Reshaping a nanobody loop against a halobacterial lysyl-tRNA ligase

A phenylalanine on a helix presents its aromatic ring amid charged and polar neighbours, near a loop containing glutamine and glycine. This site belongs to the target, lysyl-tRNA ligase from Halobacteria, possibly just one domain of it. All structures and binding outcomes here are computed, and none comes from an experiment.

Target sequence: MTDLPDAEFDDDTGRALDELADVVEAGHGGEAIQSEIFETAREHDLDPGDLFTAGYRLFFDTDQGPKLGPFLAELDREFVVRRLRREG

Starting nanobody: QVQLQQSGGGLVQAGGSLRLSCAASGRTSSIYVVGWFRQAPGKEREFVGGIRWSDGSTTYADSVRGRFTISRDDAKATVYLQMNSLKPEDTAVYYCATSPYDYLGHLEGAYDIWGQGTQVTVSS

Here is the predicted structure of the unmutated complex.
Amino acid sequence: MTDLPDAEFDDDTGRALDELADVVEAGHGGEAIQSEIFETAREHDLDPGDLFTAGYRLFFDTDQGPKLGPFLAELDREFVVRRLRREG
Amino acid sequence: QVQLQQSGGGLVQAGGSLRLSCAASGRTSSIYVVGWFRQAPGKEREFVGGIRWSDGSTTYADSVRGRFTISRDDAKATVYLQMNSLKPEDTAVYYCATSPYDYLGHLEGAYDIWGQGTQVTVSS
């Protein structure tokens, strides 16, 4: 993998992605990550769909995708965390 | 946990009607929304419409608006998809899905529990 999609998000979405990255970094499993997407969106007054869409753009460069929590849990954790924090 | 049991599909002539049922069991108090999707052979699954449990509000995809109606029966924990004026293009396997969170839209990955699917075939 030589290039990742560039993605820009507003401040609220960016903070929500950072919080999700912390959950992933802590080693939670796919179901826990999935649940946290909804909890994080709620805490940031976001439509959960916005956070799912952000994840799909970061990892698939698409606007649709699978159940995100389990998908992320199967990838390399450090890669997922860096991607969610938009550091590569 | 929540389980979804679907029924009501079948073969119908174009212009006809069918009603699909999506009966929930288990921890049904955790259901916040129910969405309907469909998948024709060789095609991606697409959103048809859905209903929010709290207030009964509904939304529909453009391709079915005015022809399909979603309703619920609280006592039976059951959601219905009434399909009228059916077209051959409506032929698909229909799925219901639930989420414990307030999201009602086309993103399949936001839904947690899915029904087994019900075949609808519309002949010309």

Residues are numbered sequentially along each chain, without an antibody numbering scheme. The nanobody meets the target's helical Phe38 and loop residue Gln64 through CDR3, its third binding loop, where every edit falls. Each variant is made from and compared with the template, the best design so far.

What does E108Y do to the starting nanobody?

Prediction: It is expected to enhance affinity. Tyr108 keeps the glutamate's backbone hydrogen bond to target Gln64 and adds packing against Gln64 and Gly65. A flat ring lying along this loop probably outweighs the contact lost between binder Leu107 and target Tyr56. E108Y enters the template.

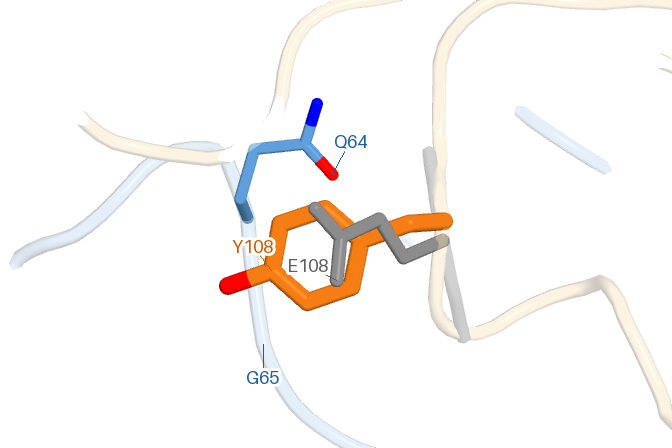
E108Y beside Gln64 and Gly65, with the old side chain gray, the new one orange and target residues blue. The close-ups each come from a single predicted structure, whose polar contacts are dashed; some don't hold up in repeat predictions, and the text doesn't count them.

How does a larger ring fare in Y101W?

Prediction: Modelled binding is about the same, so Tyr101 stays. Tryptophan still rests against target Ser35 and Phe38, losing the hydrogen bond to Ser35 while reaching Glu39. Loss and gain may cancel.

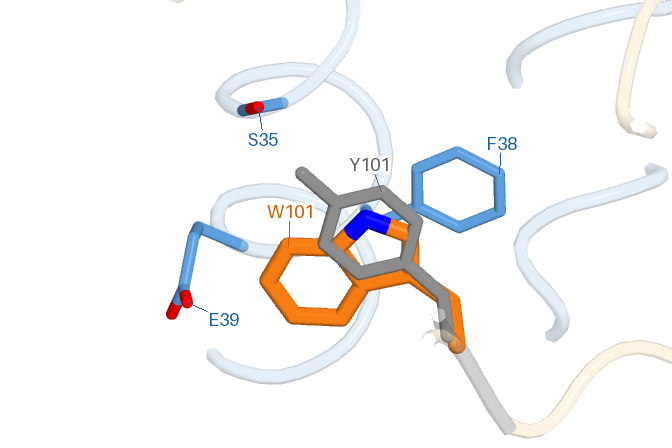
Y101W with target Ser35, Phe38 and Glu39.

What follows when Y103F removes a hydroxyl?

Prediction: The variant underperforms in silico. Tyr103 lies against target Gly49, whereas phenylalanine touches Phe38 and Pro48 as well. These contacts do not explain the decline.

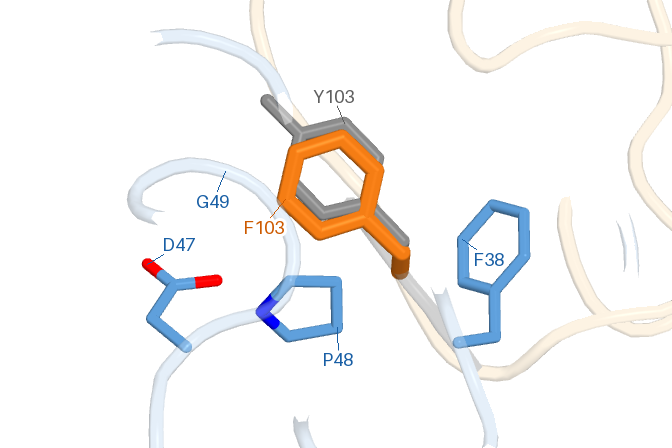
Y103F with target Phe38, Asp47, Pro48 and Gly49.

What comes of a longer aliphatic side chain, A110L?

Prediction: The edit is predicted to strengthen binding and is carried forward. In the template, Ala110 touches only target Phe52; leucine reaches both Phe52 and Phe38, plausibly burying more nonpolar surface. Elsewhere, binder Tyr103 now packs against target Asp47 and hydrogen bonds to it and to the Gly49 backbone, while binder His106 loses its backbone hydrogen bond to target Gln64. Some of the benefit may come from this resettling.

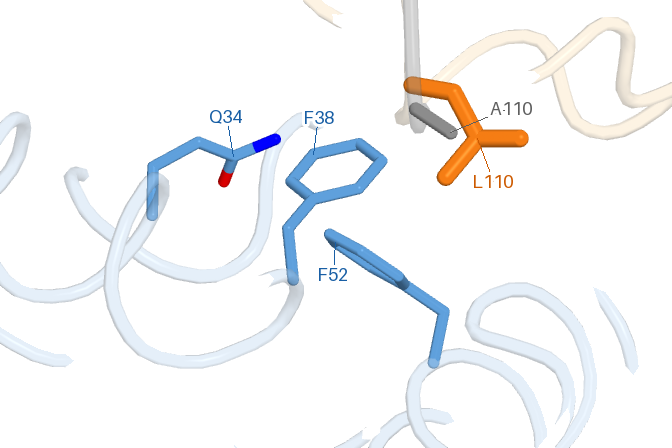
A110L with target Gln34, Phe38 and Phe52.

How does the site respond to a positive charge from Y103R?

Prediction: Computed binding is far weaker. Arginine might seem a partner for target Asp47, but it cannot be placed reliably in the model. Giving up the tyrosine's ring packing and its hydrogen bonds to Asp47 and Gly49 is a likely cost.

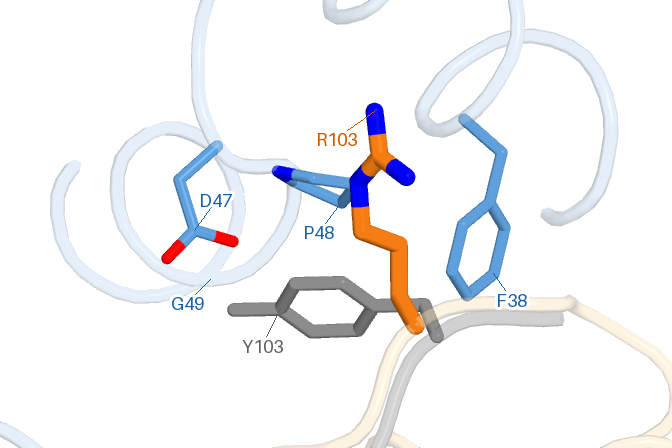
Y103R near target Phe38, Asp47, Pro48 and Gly49.

What happens when G109I adds a branched side chain?

Prediction: It is expected to reduce affinity sharply. Gly109 hydrogen bonds through its backbone to target Gln34, while the isoleucine's placement is uncertain. The binder's loop may need glycine's small size or its unusual freedom of backbone angles.

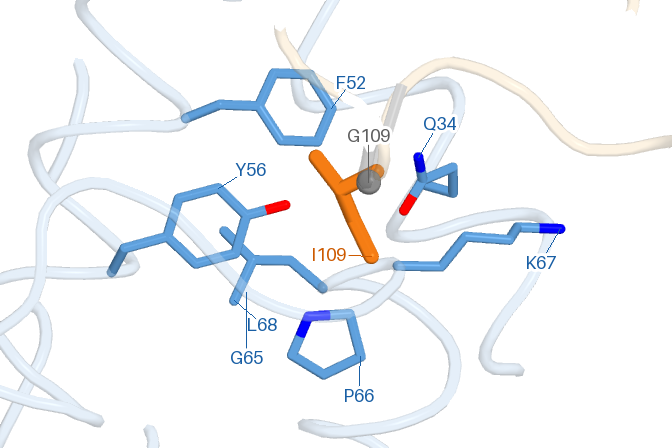
G109I laid onto the template's pose, among target residues including Gln34, Phe52, Tyr56 and Lys67.

What is the effect of exchanging an aliphatic group for a ring in L107Y?

Prediction: The variant falls far below the template in silico. Leu107 nestles against target Gly49 and Gln64, spanning helix and loop. No dependable arrangement emerges for tyrosine, whose longer, rigid shape may fit that space poorly.

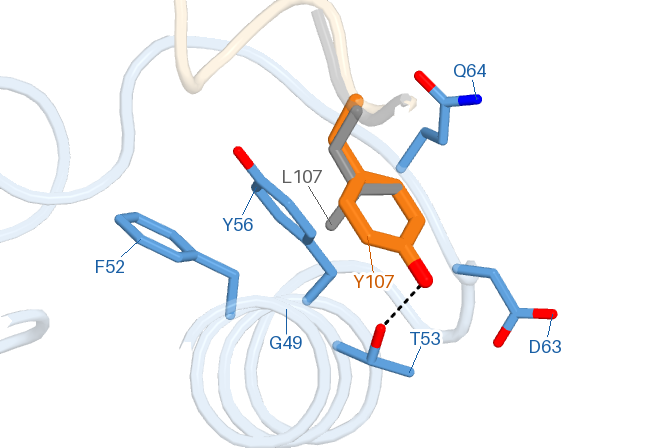
L107Y with target Gly49, Phe52, Thr53, Tyr56, Asp63 and Gln64.

How does a polar ring behave in G109H?

Prediction: It is predicted to diminish binding greatly. Histidine offers hydrogen bonding groups, but the model is too uncertain to show whether even glycine's backbone bond to target Gln34 survives. As with isoleucine, bulk or backbone strain may be responsible.

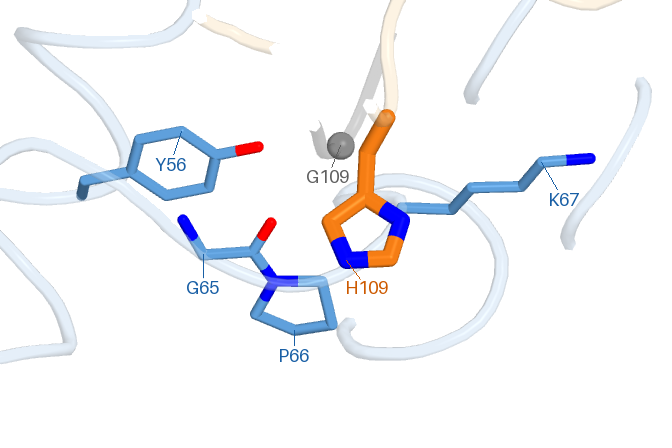
G109H with target Tyr56, Gly65, Pro66 and Lys67.

What if Y103G removes a side chain altogether?

Prediction: Expected affinity drops steeply. Glycine only grazes target Phe38, where tyrosine covers Phe38, Asp47, Pro48 and Gly49 and supplies hydrogen bonds. Together with Y103F, this suggests that both ring and hydroxyl matter.

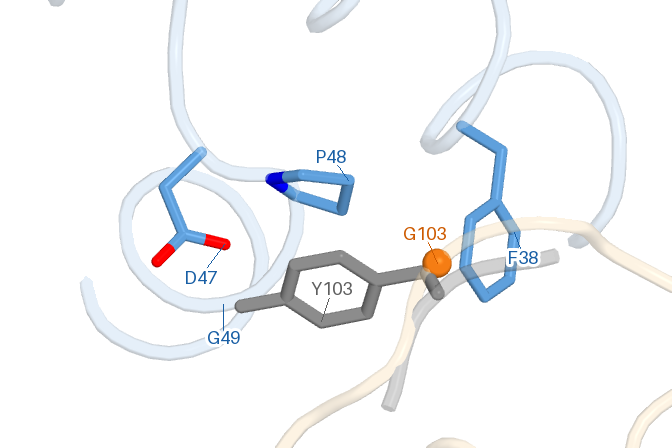
Y103G beside target Phe38, Asp47, Pro48 and Gly49.

Where does trimming to a methyl group, L107A, lead?

Prediction: Modelled binding is much weaker. Alanine loses leucine's contact with target Gly49 and merely brushes Tyr56 and Gln64. Binder Tyr108 also stops packing against Gln64. Since both a smaller and a larger residue fare badly, leucine's size and shape appear well matched to this spot.

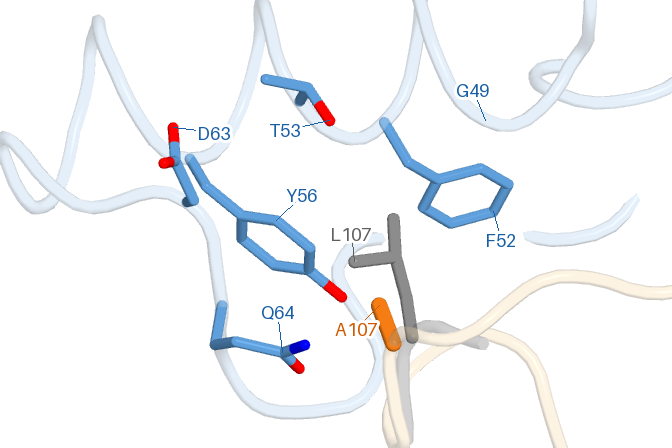
L107A among target Gly49, Phe52, Thr53, Tyr56, Asp63 and Gln64.

What does a flexible, charged chain bring in L110K?

Prediction: The edit is predicted to weaken binding severely. Leu110 sits against target Phe38 and Phe52, whereas lysine has no trustworthy modelled position. Burying its charge beside these rings would probably mean shedding water with little compensation.

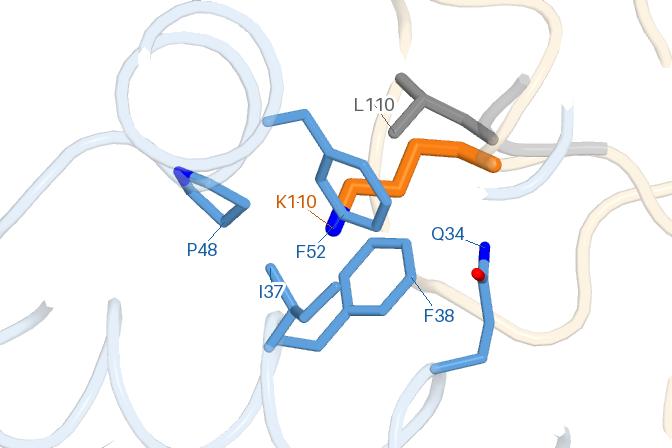
L110K laid onto the template's pose, with target Gln34, Ile37, Phe38, Pro48 and Phe52.

How does a small amide compare with a ring in Y101N?

Prediction: The two perform about equally in silico, and the template is unchanged. Tyr101 at this stage packs against target Ser35 and Phe38, and asparagine retains only Phe38. An aromatic ring seems dispensable here.

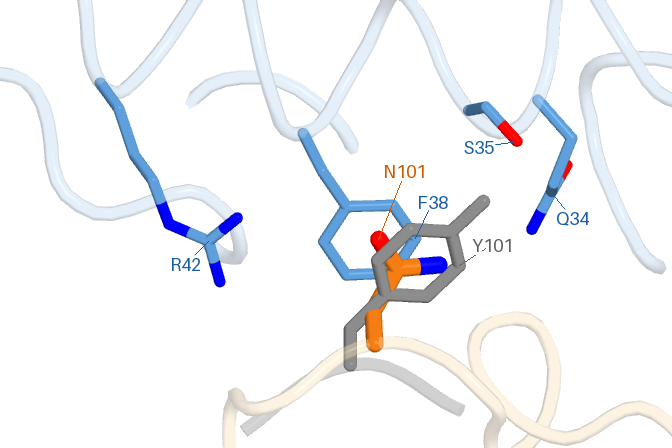
Y101N with target Gln34, Ser35, Phe38 and Arg42.

What results from introducing a phenol group with G109Y?

Prediction: The variant underperforms heavily in silico. Glycine's backbone hydrogen bond to target Gln34 gives way to an unreliable structure. The ring that helps at neighbouring binder position 108 may simply lack room here.

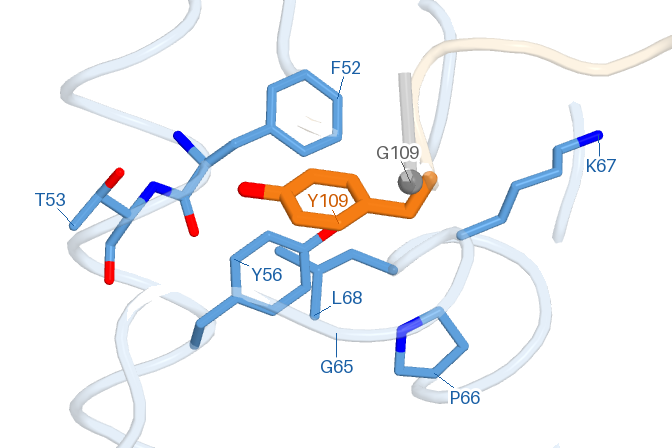
G109Y laid onto the template's pose, among target residues including Phe52, Tyr56, Gly65 and Lys67.

And a flexible amide at the same position, G109Q?

Prediction: Computed affinity is far lower. In place of glycine's bond to target Gln34, glutamine packs against Tyr56 and Lys67 and hydrogen bonds to the backbones of Asp63 and Gly65. Binder His106, Leu107 and Tyr108 also gain contacts with that target loop. However, binder Tyr103 loses its hydrogen bond to target Asp47 and its packing against Asp47 and Pro48. Accommodating a side chain seems to shift CDR3 away from contacts worth more than the new ones.

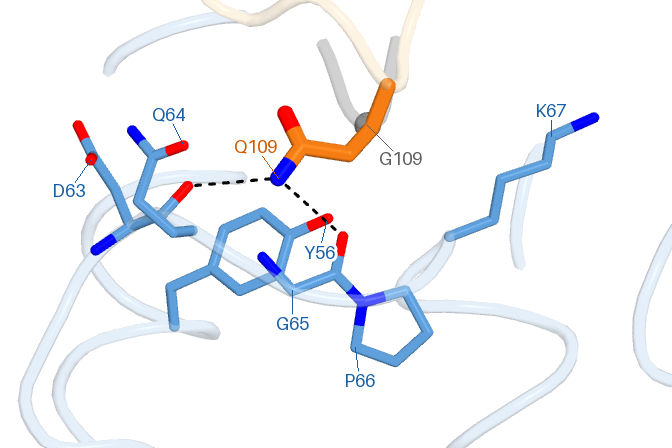
G109Q with target Tyr56 and the loop from Asp63 to Lys67.

What does a negative charge do in Y101D?

Prediction: It is predicted to boost binding. Aspartate gives up tyrosine's contact with target Ser35, stays against Phe38 and forms a salt bridge with Arg42. That attraction apparently exceeds any repulsion from nearby target Glu39. Y101D joins E108Y and A110L in the template.

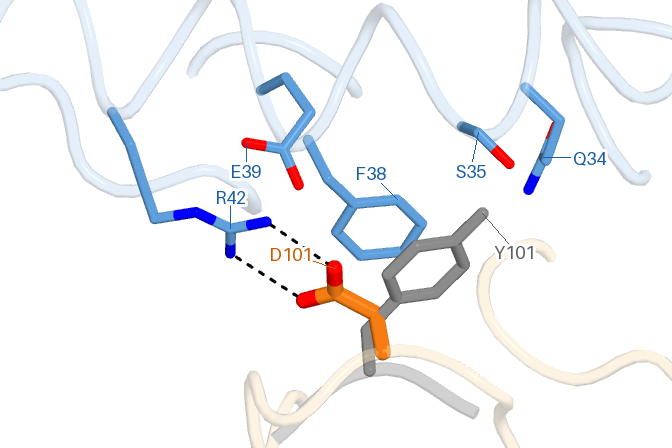
Y101D with target Gln34, Ser35, Phe38, Glu39 and Arg42.

How does more hydrophobic surface play out in L110W?

Prediction: It is expected to reduce affinity substantially. Tryptophan could in principle stack with target Phe38 and Phe52, which leucine contacts, yet it finds no credible placement. The space probably cannot take its broad double ring.

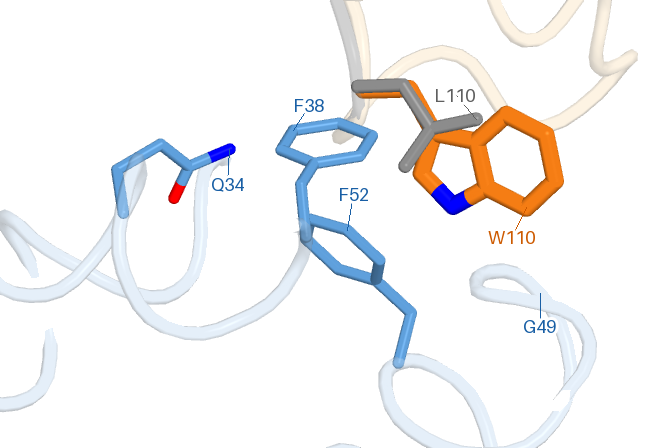
L110W with target Gln34, Phe38, Gly49 and Phe52.

What changes with a small neutral residue, D101S?

Prediction: Modelled binding is weaker, so Asp101 stays. Serine keeps the contact with target Phe38 and avoids the like charge of Glu39, but loses the salt bridge to Arg42. This supports the charge pair as the source of aspartate's advantage.

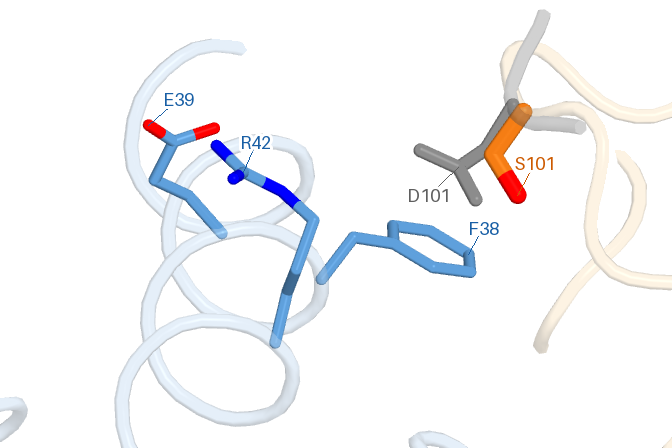
D101S with target Phe38, Glu39 and Arg42.

What difference does an amide for an imidazole make in H106N?

Prediction: Expected affinity is essentially unchanged, and His106 is retained. Both residues only skim target Gln64, so there is probably little to gain or lose.

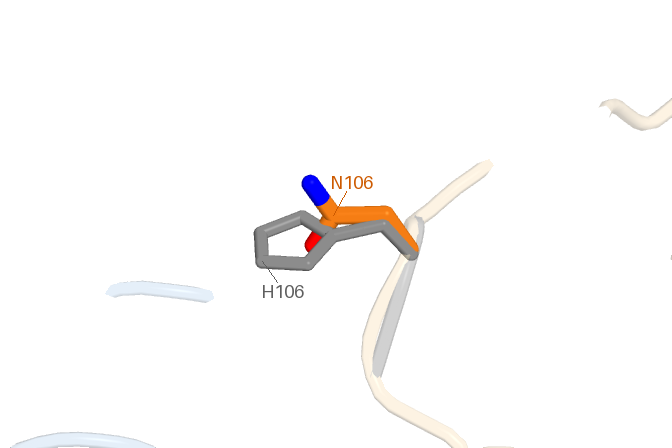
H106N, with no target residue close enough to be drawn.

The best design overall carries Y101D, E108Y and A110L. Its predicted binding is far stronger than the starting nanobody's, and its interface is modelled with confidence.

Final nanobody: QVQLQQSGGGLVQAGGSLRLSCAASGRTSSIYVVGWFRQAPGKEREFVGGIRWSDGSTTYADSVRGRFTISRDDAKATVYLQMNSLKPEDTAVYYCATSPDDYLGHLYGLYDIWGQGTQVTVSS

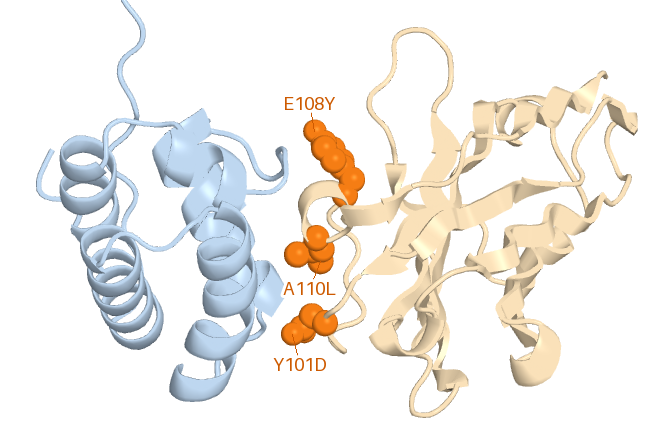
The whole final complex, with the target pale blue, the binder pale orange and the side chains from Y101D, E108Y and A110L as orange spheres.

The predictions favor a CDR3 that spans the target's helices and its Gln64 loop. On the helical side, they prefer a medium-sized nonpolar residue, Leu110, against target Phe38 and Phe52; a ring with a hydroxyl, Tyr103, at target Asp47 and Gly49; and an acid, Asp101, facing target Arg42. Toward the loop, they prefer Leu107 between target Gly49 and Gln64, and aromatic Tyr108 along target Gln64 and Gly65, followed by Gly109 with its backbone bonded to target Gln34. Binder Asp112 ends up against target Lys67, without its initial salt bridge to that residue and near the like charge of Glu31, but no variant tests it.

Binder position 101 tolerates several side chains, and 106 accepts asparagine. The predictions argue against adding a side chain at 109, replacing Tyr103, resizing Leu107, or putting a positive charge or a bulky ring at 110. They also caution that extra contacts need not help when established ones are displaced.